The binder covers a surface made mostly of β-strands, edged by loops and part of a helix, on an efflux RND transporter permease subunit from Enterobacteriaceae. The binder is a nanobody, numbered sequentially along its chain. Structures and binding outcomes here are all computed, and none comes from an experiment.

Target sequence: RSEQSQITARFKLSKNPEAAAADVRDRVSRVRARLPDAIDEPVIAKVEADATPTVWLAFSSETLSPLEITDLINRIVKPRLQTVPGVAEVNV

Starting nanobody: QVQLVESGGGLVQAGDSLRLSCAASGRTSRIHGSGWFRQALGKEREFVAVIFRIASQTYYTDSVKGRFTISRDNAKNTVYLQMNSLKPEDTAVYYCARIGSALFVDISSADDYNYWGQGTQVTVSS

In silico complex, binder last:
Amino acid sequence: RSEQSQITARFKLSKNPEAAAADVRDRVSRVRARLPDAIDEPVIAKVEADATPTVWLAFSSETLSPLEITDLINRIVKPRLQTVPGVAEVNV
Amino acid sequence: QVQLVESGGGLVQAGDSLRLSCAASGRTSRIHGSGWFRQALGKEREFVAVIFRIASQTYYTDSVKGRFTISRDNAKNTVYLQMNSLKPEDTAVYYCARIGSALFVDISSADDYNYWGQGTQVTVSS
């Protein structure tokens, strides 16, 4: 059974939503090499909830536990998303 | 290939509730999310709701928030749309759709959904 964890990046209202999604996609592609092979290719979704540009990311693994996936996200992914221009909040 | 079959549409009066179902059959591919779109006569197909497989994360278009609820039953490979407090403006053909293996998805863009049902008509009279 595949185990999963997610992370959301919310942007300042002034950030262009298409640019936000592109910036996140570029950053994740660079961070992918730092993640173990056991992590599946992430799903990245552009979400425009409440007019706030938001990007949702989902990571899964057939072998890692949800706690292990969340730990990798917190240590490796979250810090690199927090530096994306225009990011206001990153939640796991 | 995945086939999607919607059911549960019909004619109801304003204020009524209706539950749509979307049963999937065929290959058990890598489905990341399931959603509903609707198309009213003379309009473009519009996003209604999506549920992601991961964490059961859901998103809704603003006009249905608080009235519609998307859910799934993994054992039956079926996705539901519970529609409460229906309004005449909800009248449309409702399509279910699935997100396959795409790495980047705009949830409001129909082009990013890989599989589609044939649609079920929902008509809400005043």

At the start, the binder's CDR3 runs alongside the target strand from Val43 to Val47, while CDR2 reaches toward target Gln4, Gln6 and Trp56. Each design introduces substitutions into the template, the best sequence so far, and is compared with it.

## Design 1: positions 103 and 107

Leu103 to Thr with Ile107 to Val is predicted to enhance affinity. Both smaller CDR3 residues keep their backbone hydrogen bonds, to target Ile44 and Lys46 respectively, and their packing against Glu41 and Val47. Elsewhere, binder Phe52, Ile54 and Tyr59 gain contact with target Val47, Ser5 and Ala49, respectively, while binder Gln57 leaves Trp56. Threonine and valine both favor extended strands, which may help, but neither is tested alone. This design becomes the template.

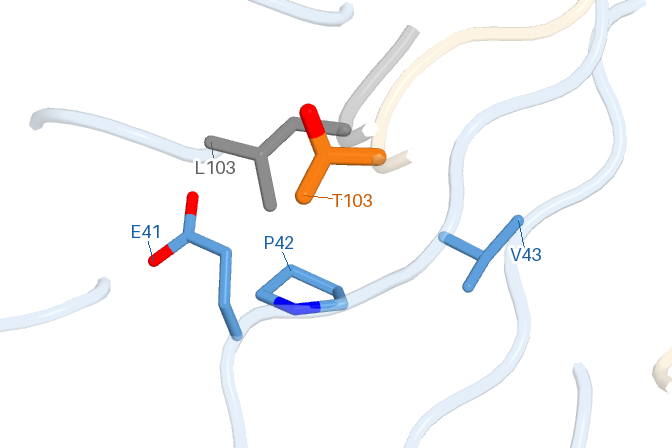
Leu103 to Thr, with the old side chain in gray, the new in orange, and target Glu41, Pro42 and Val43 in blue. Each close-up shows one of several predicted models, with close polar atoms joined by dashes; some don't hold up in repeat predictions, and the text doesn't count them.

## Design 2: position 52

With Phe52 to Leu, the binder likely ranks far below the template. In CDR2, the phenyl ring lies against target Ala45, Val47 and Trp56. Leucine is also hydrophobic but may cover this patch less fully. The variant has no reliable modelled placement, so its contacts are unknown.

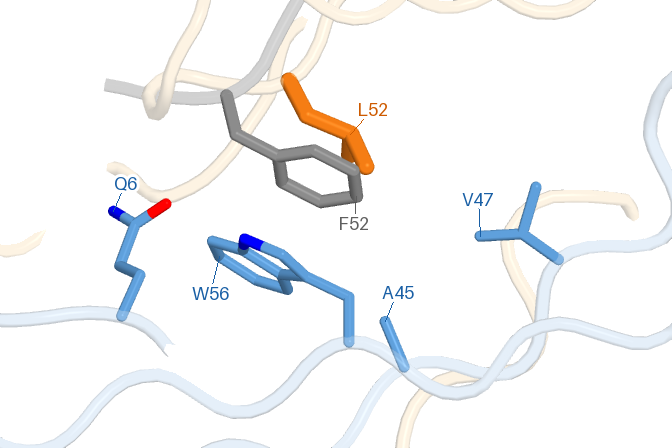
Phe52 to Leu near target Gln6, Ala45, Val47 and Trp56.

## Design 3: position 52

With Phe52 to Val, predicted binding deteriorates sharply. Valine is shorter still and probably cannot span the gap to target Ala45, Val47 and Trp56. Again no dependable complex emerges, and the template keeps phenylalanine.

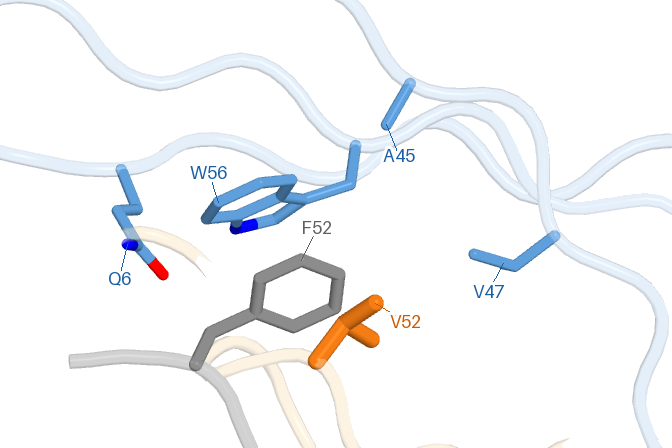
Phe52 to Val near target Gln6, Ala45, Val47 and Trp56.

## Design 4: positions 52 and 59

Phe52 to Tyr with Tyr59 to Lys greatly reduces computed affinity. The first adds a hydroxyl at a nonpolar patch. The second puts a flexible, charged chain in CDR2 where a ring rests on target Val47, Ala49 and Thr54. Either could be costly, and the variant's uncertain position leaves the cause open.

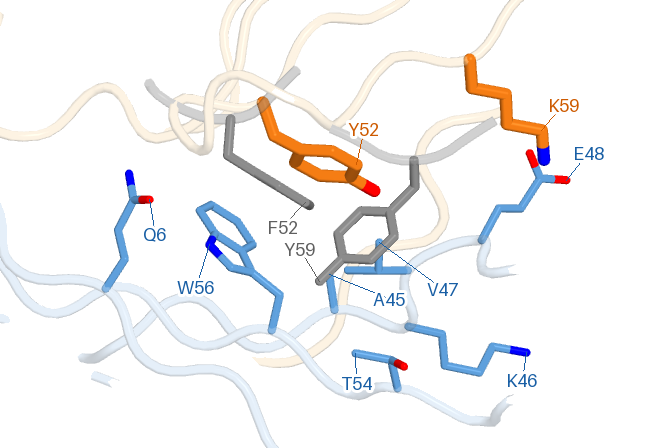
Phe52 to Tyr and Tyr59 to Lys near target Ala45, Val47, Thr54 and Trp56.

## Design 5: position 104

Phe104 to Leu is expected to place the binder far below the template. This CDR3 ring sits between the target's helix (Ala21, Arg25) and strand (Ile44, Lys46). A flat aromatic face suits both nonpolar residues and the long stems of arginine and lysine. Leucine may fill the space poorly, though its variant cannot be positioned with confidence.

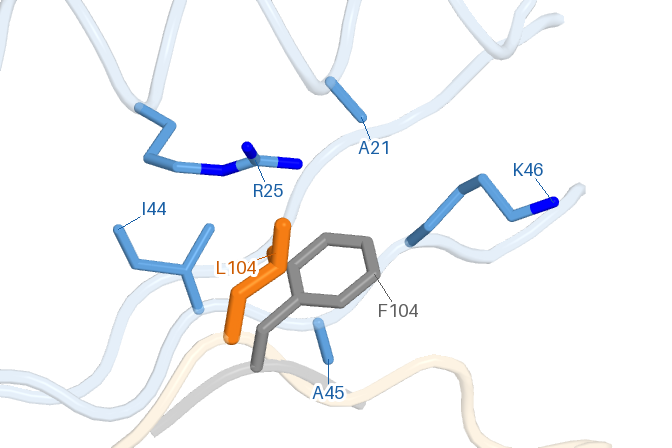
Phe104 to Leu near target Ala21, Arg25, Ile44 and Lys46.

## Design 6: positions 59 and 106

With Tyr59 to Ser and Asp106 to Ile, modelled binding falls steeply, and no clear binding geometry remains. Serine removes the ring that meets target Val47, Ala49 and Thr54. Isoleucine cannot form the salt bridge that binder Asp106, in CDR3, makes with target Lys46. It also removes a negative charge near target Glu18, but any such relief does not rescue the pair.

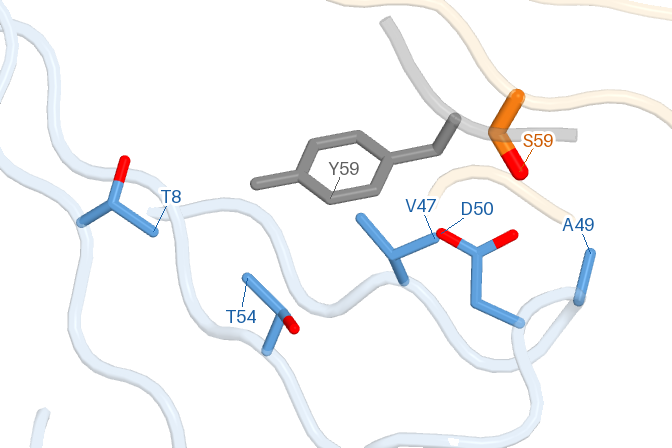
Tyr59 to Ser near target Val47, Ala49, Asp50 and Thr54.

## Design 7: position 104

Phe104 to Thr is predicted to reduce affinity. Small, polar threonine probably leaves the space between target Ala21, Arg25 and Ile44 underfilled. The decline is less severe than with leucine, which the contacts cannot explain, since neither variant is placed reliably.

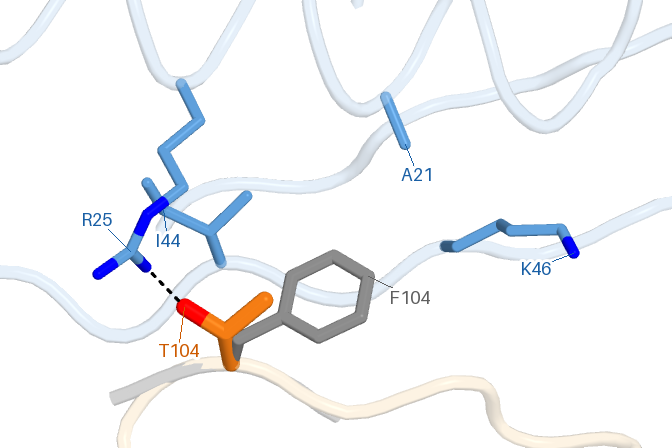
Phe104 to Thr near target Ala21, Arg25, Ile44 and Lys46.

## Design 8: positions 104 and 106

With Phe104 to Val and Asp106 to Tyr, the binder likely falls far behind the template. It gives up both the ring against the target helix and the charge that pairs with target Lys46, and no trustworthy complex results. The earlier substitutions at 104 suggest that losing the ring could suffice, so tyrosine's effect is unknown.

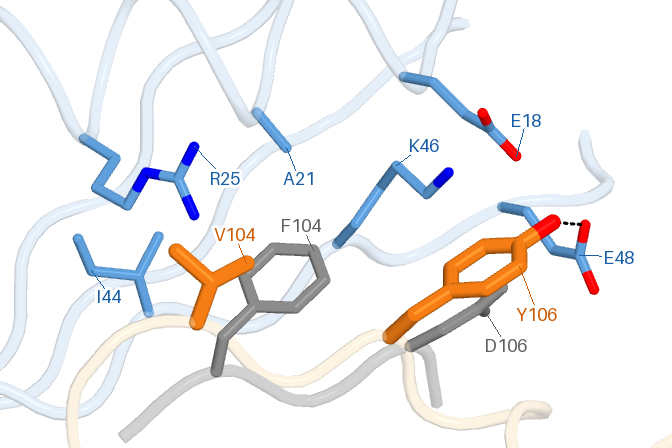
Phe104 to Val and Asp106 to Tyr near target Glu18, Ala21, Arg25, Ile44 and Lys46.

## Design 9: positions 32 and 52

With His32 to Lys and Phe52 to Tyr, computed binding weakens greatly. In the template, CDR1's His32 hydrogen-bonds to target Gln4 and touches Val43, roles a long lysine may not reproduce. The variant's own contacts are unresolved. Both designs carrying Tyr52 fare badly, hinting that its hydroxyl is unwelcome, but each includes another substitution.

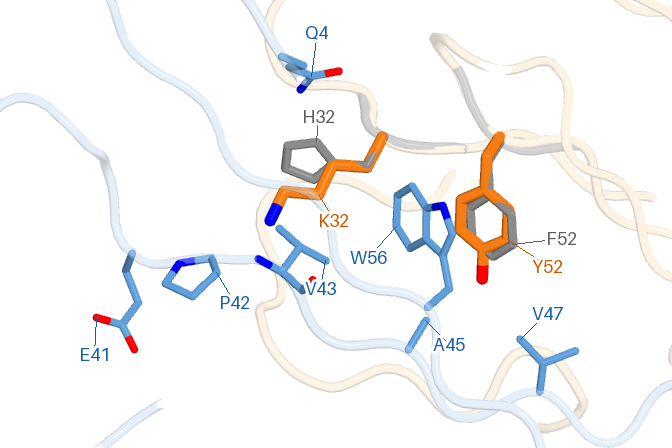
His32 to Lys and Phe52 to Tyr, laid onto the template's pose, near target Gln4, Val43, Ala45 and Trp56.

## Design 10: positions 103 and 105

Thr103 to Trp with Val105 to Gln is strongly affinity-reducing in the prediction. Both positions hydrogen-bond through their backbones to the target strand, 103 to Ile44 and 105 to Ile44 and Lys46. Tryptophan may crowd target Glu41, while glutamine brings a polar group to Ala45. Without a credible model of the complex, both explanations remain conjecture.

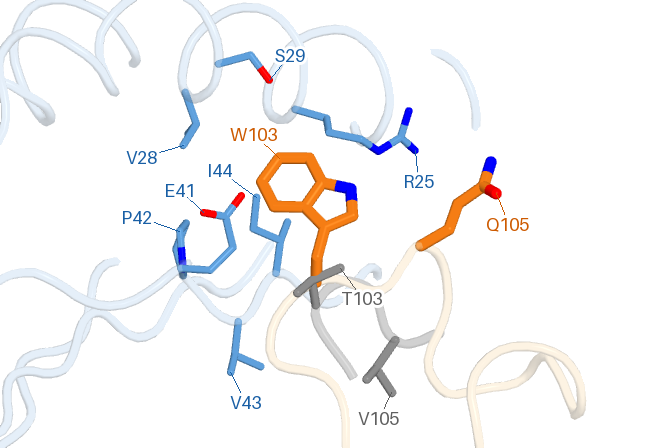
Thr103 to Trp and Val105 to Gln near target Arg25, Glu41, Val43 and Ile44.

## Design 11: position 105

With Val105 to Phe, the binder likely ranks above the template. The backbone bonds to target Ile44 and Lys46 persist, and the ring extends the packing from Ala45 to Val43. Binder Ile54 also gains contact with target Trp56, while binder Phe104 loses touch with Lys46. Broader hydrophobic coverage of the strand plausibly explains the gain, and this design becomes the template.

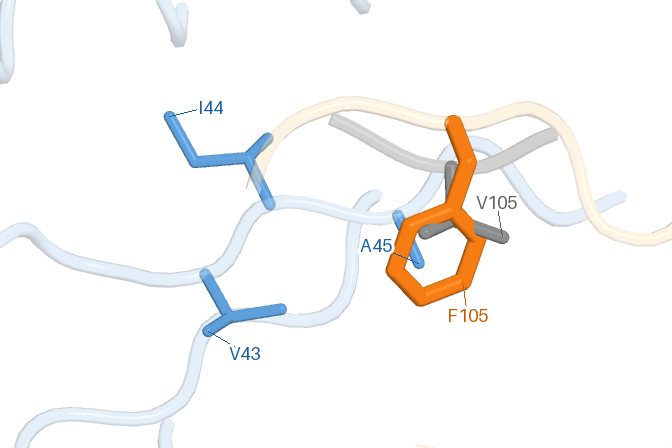
Val105 to Phe near target Val43, Ile44 and Ala45.

## Design 12: positions 30 and 109

With Arg30 to Glu and Ser109 to Asn, predicted binding improves greatly. Neither position 30 in CDR1 nor 109 in CDR3 touches the target consistently, before or after, so contacts do not explain the result. Altered charge or loop shape might contribute. Both substitutions enter the template, their separate effects unknown.

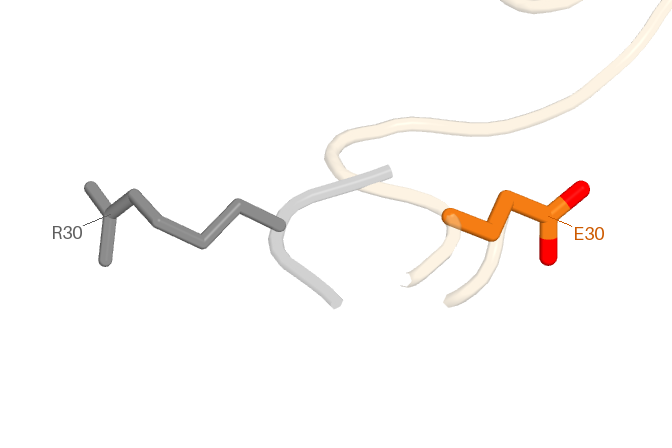
Arg30 to Glu, with the old binder laid onto the new pose and no target residue close enough to be drawn.

## Design 13: positions 103 and 104

Thr103 to Ile with Phe104 to Val causes a large loss of modelled affinity, and the binder's placement becomes doubtful. Isoleucine adds nonpolar bulk where threonine meets target Glu41 and Val43. Valine removes the ring from Ala21, Arg25 and Ile44, the likelier cause given the other results at 104.

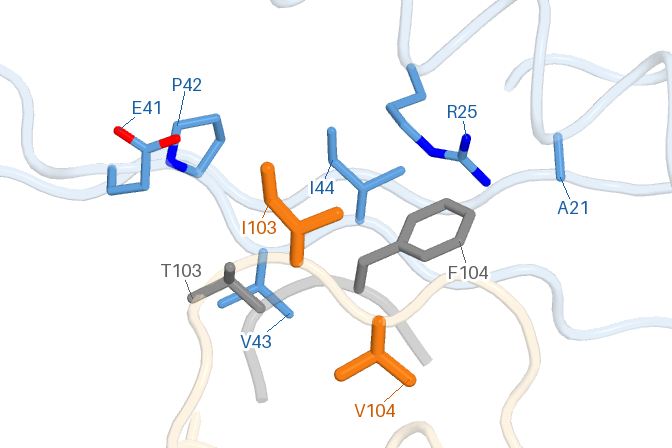
Thr103 to Ile and Phe104 to Val near target Ala21, Arg25, Glu41, Val43 and Ile44.

## Design 14: position 54

With Ile54 to Arg, the binder likely ranks alongside the template. This CDR2 isoleucine contacts target Gln4, Gln6, Trp56 and Ala58. Arginine keeps only Gln4 of these but adds a hydrogen bond to the backbone of Ser2, apparently offsetting the lost packing. The template retains isoleucine.

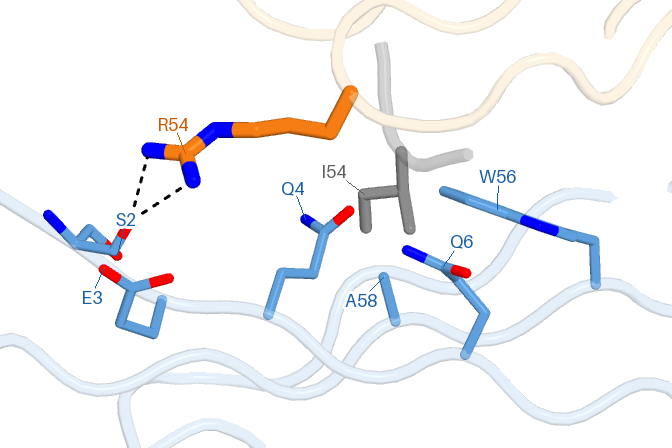
Ile54 to Arg near target Ser2, Gln4, Gln6, Trp56 and Ala58.

## Design 15: positions 32 and 103

With His32 to Asn and Thr103 to Leu, expected binding deteriorates. Asparagine still touches target Val43. Leucine keeps the Glu41 contact and the backbone bond to Ile44 but loses Val43, while binder Phe104 regains target Lys46. The result agrees with the first design in favoring Thr103, although neither isolates it.

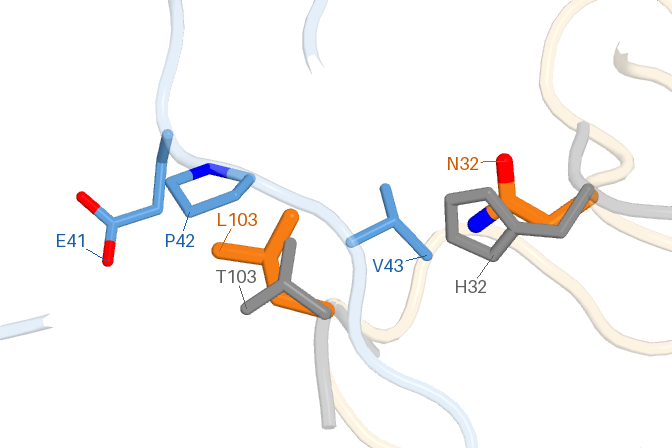
His32 to Asn and Thr103 to Leu near target Glu41, Pro42 and Val43.

## Design 16: position 52

Phe52 to Leu, now on the current template, is predicted to reduce affinity. This time the complex is resolved: leucine reaches target Trp56 but loses Ala45. Binder Gln57 also trades its hydrogen bond to target Gln6 for simple contact. The loss is milder than before, perhaps because the intervening substitutions steady the complex, and it supports the inference that phenylalanine bridges Ala45 and Trp56 better.

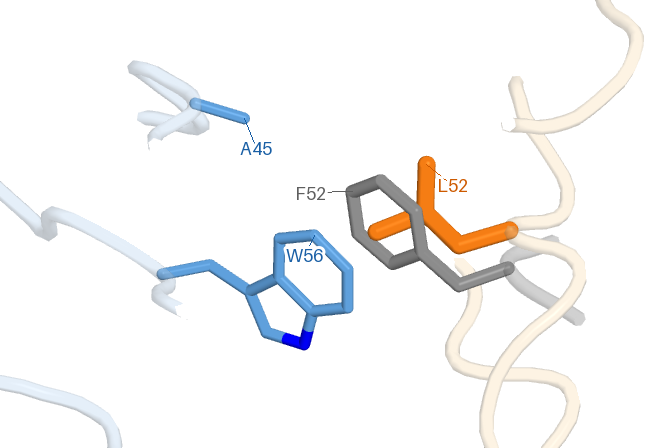
Phe52 to Leu near target Ala45 and Trp56.

## What the target favors

The best sequence is that of Design 12, carrying Arg30 to Glu, Leu103 to Thr, Val105 to Phe, Ile107 to Val and Ser109 to Asn. Its predicted binding far exceeds that of the start, and its interface is modelled with confidence.

Final nanobody: QVQLVESGGGLVQAGDSLRLSCAASGRTSEIHGSGWFRQALGKEREFVAVIFRIASQTYYTDSVKGRFTISRDNAKNTVYLQMNSLKPEDTAVYYCARIGSATFFDVSNADDYNYWGQGTQVTVSS

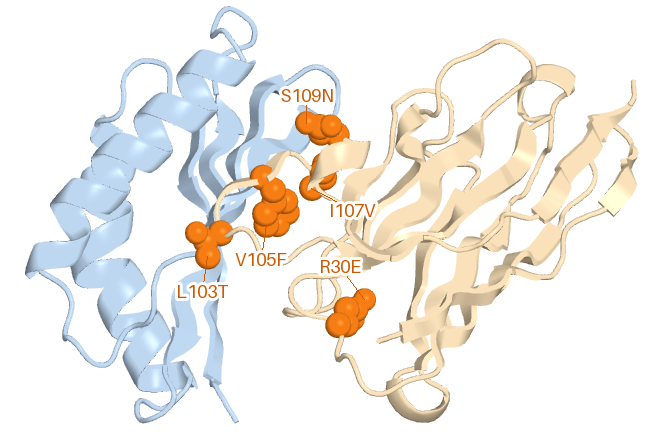
The final complex, with the target pale blue, the binder pale orange and the side chains that differ from the start as orange spheres.

The predictions favor a CDR3 whose backbone pairs with target Ile44 and Lys46 through positions 103, 105 and 107, supported by aromatic packing. The clearest preferences are binder Phe104 between helix and strand, Phe105 over target Val43 and Ala45, and Phe52 across Ala45 and Trp56.

Evidence from paired substitutions, which is less certain, favors compact Thr103 and Val107, Glu30 with Asn109, and keeping His32, the Tyr59 ring and the Asp106 salt bridge to target Lys46. Binder Gln57 and framework Lys65 add untested polar contacts to target Gln6 and Asp50, and position 54 accepts isoleucine or arginine. Above all, the predictions argue against smaller, nonaromatic residues at 52 and 104, and more tentatively against tyrosine at 52, bulk at 103 or a polar side chain at 105.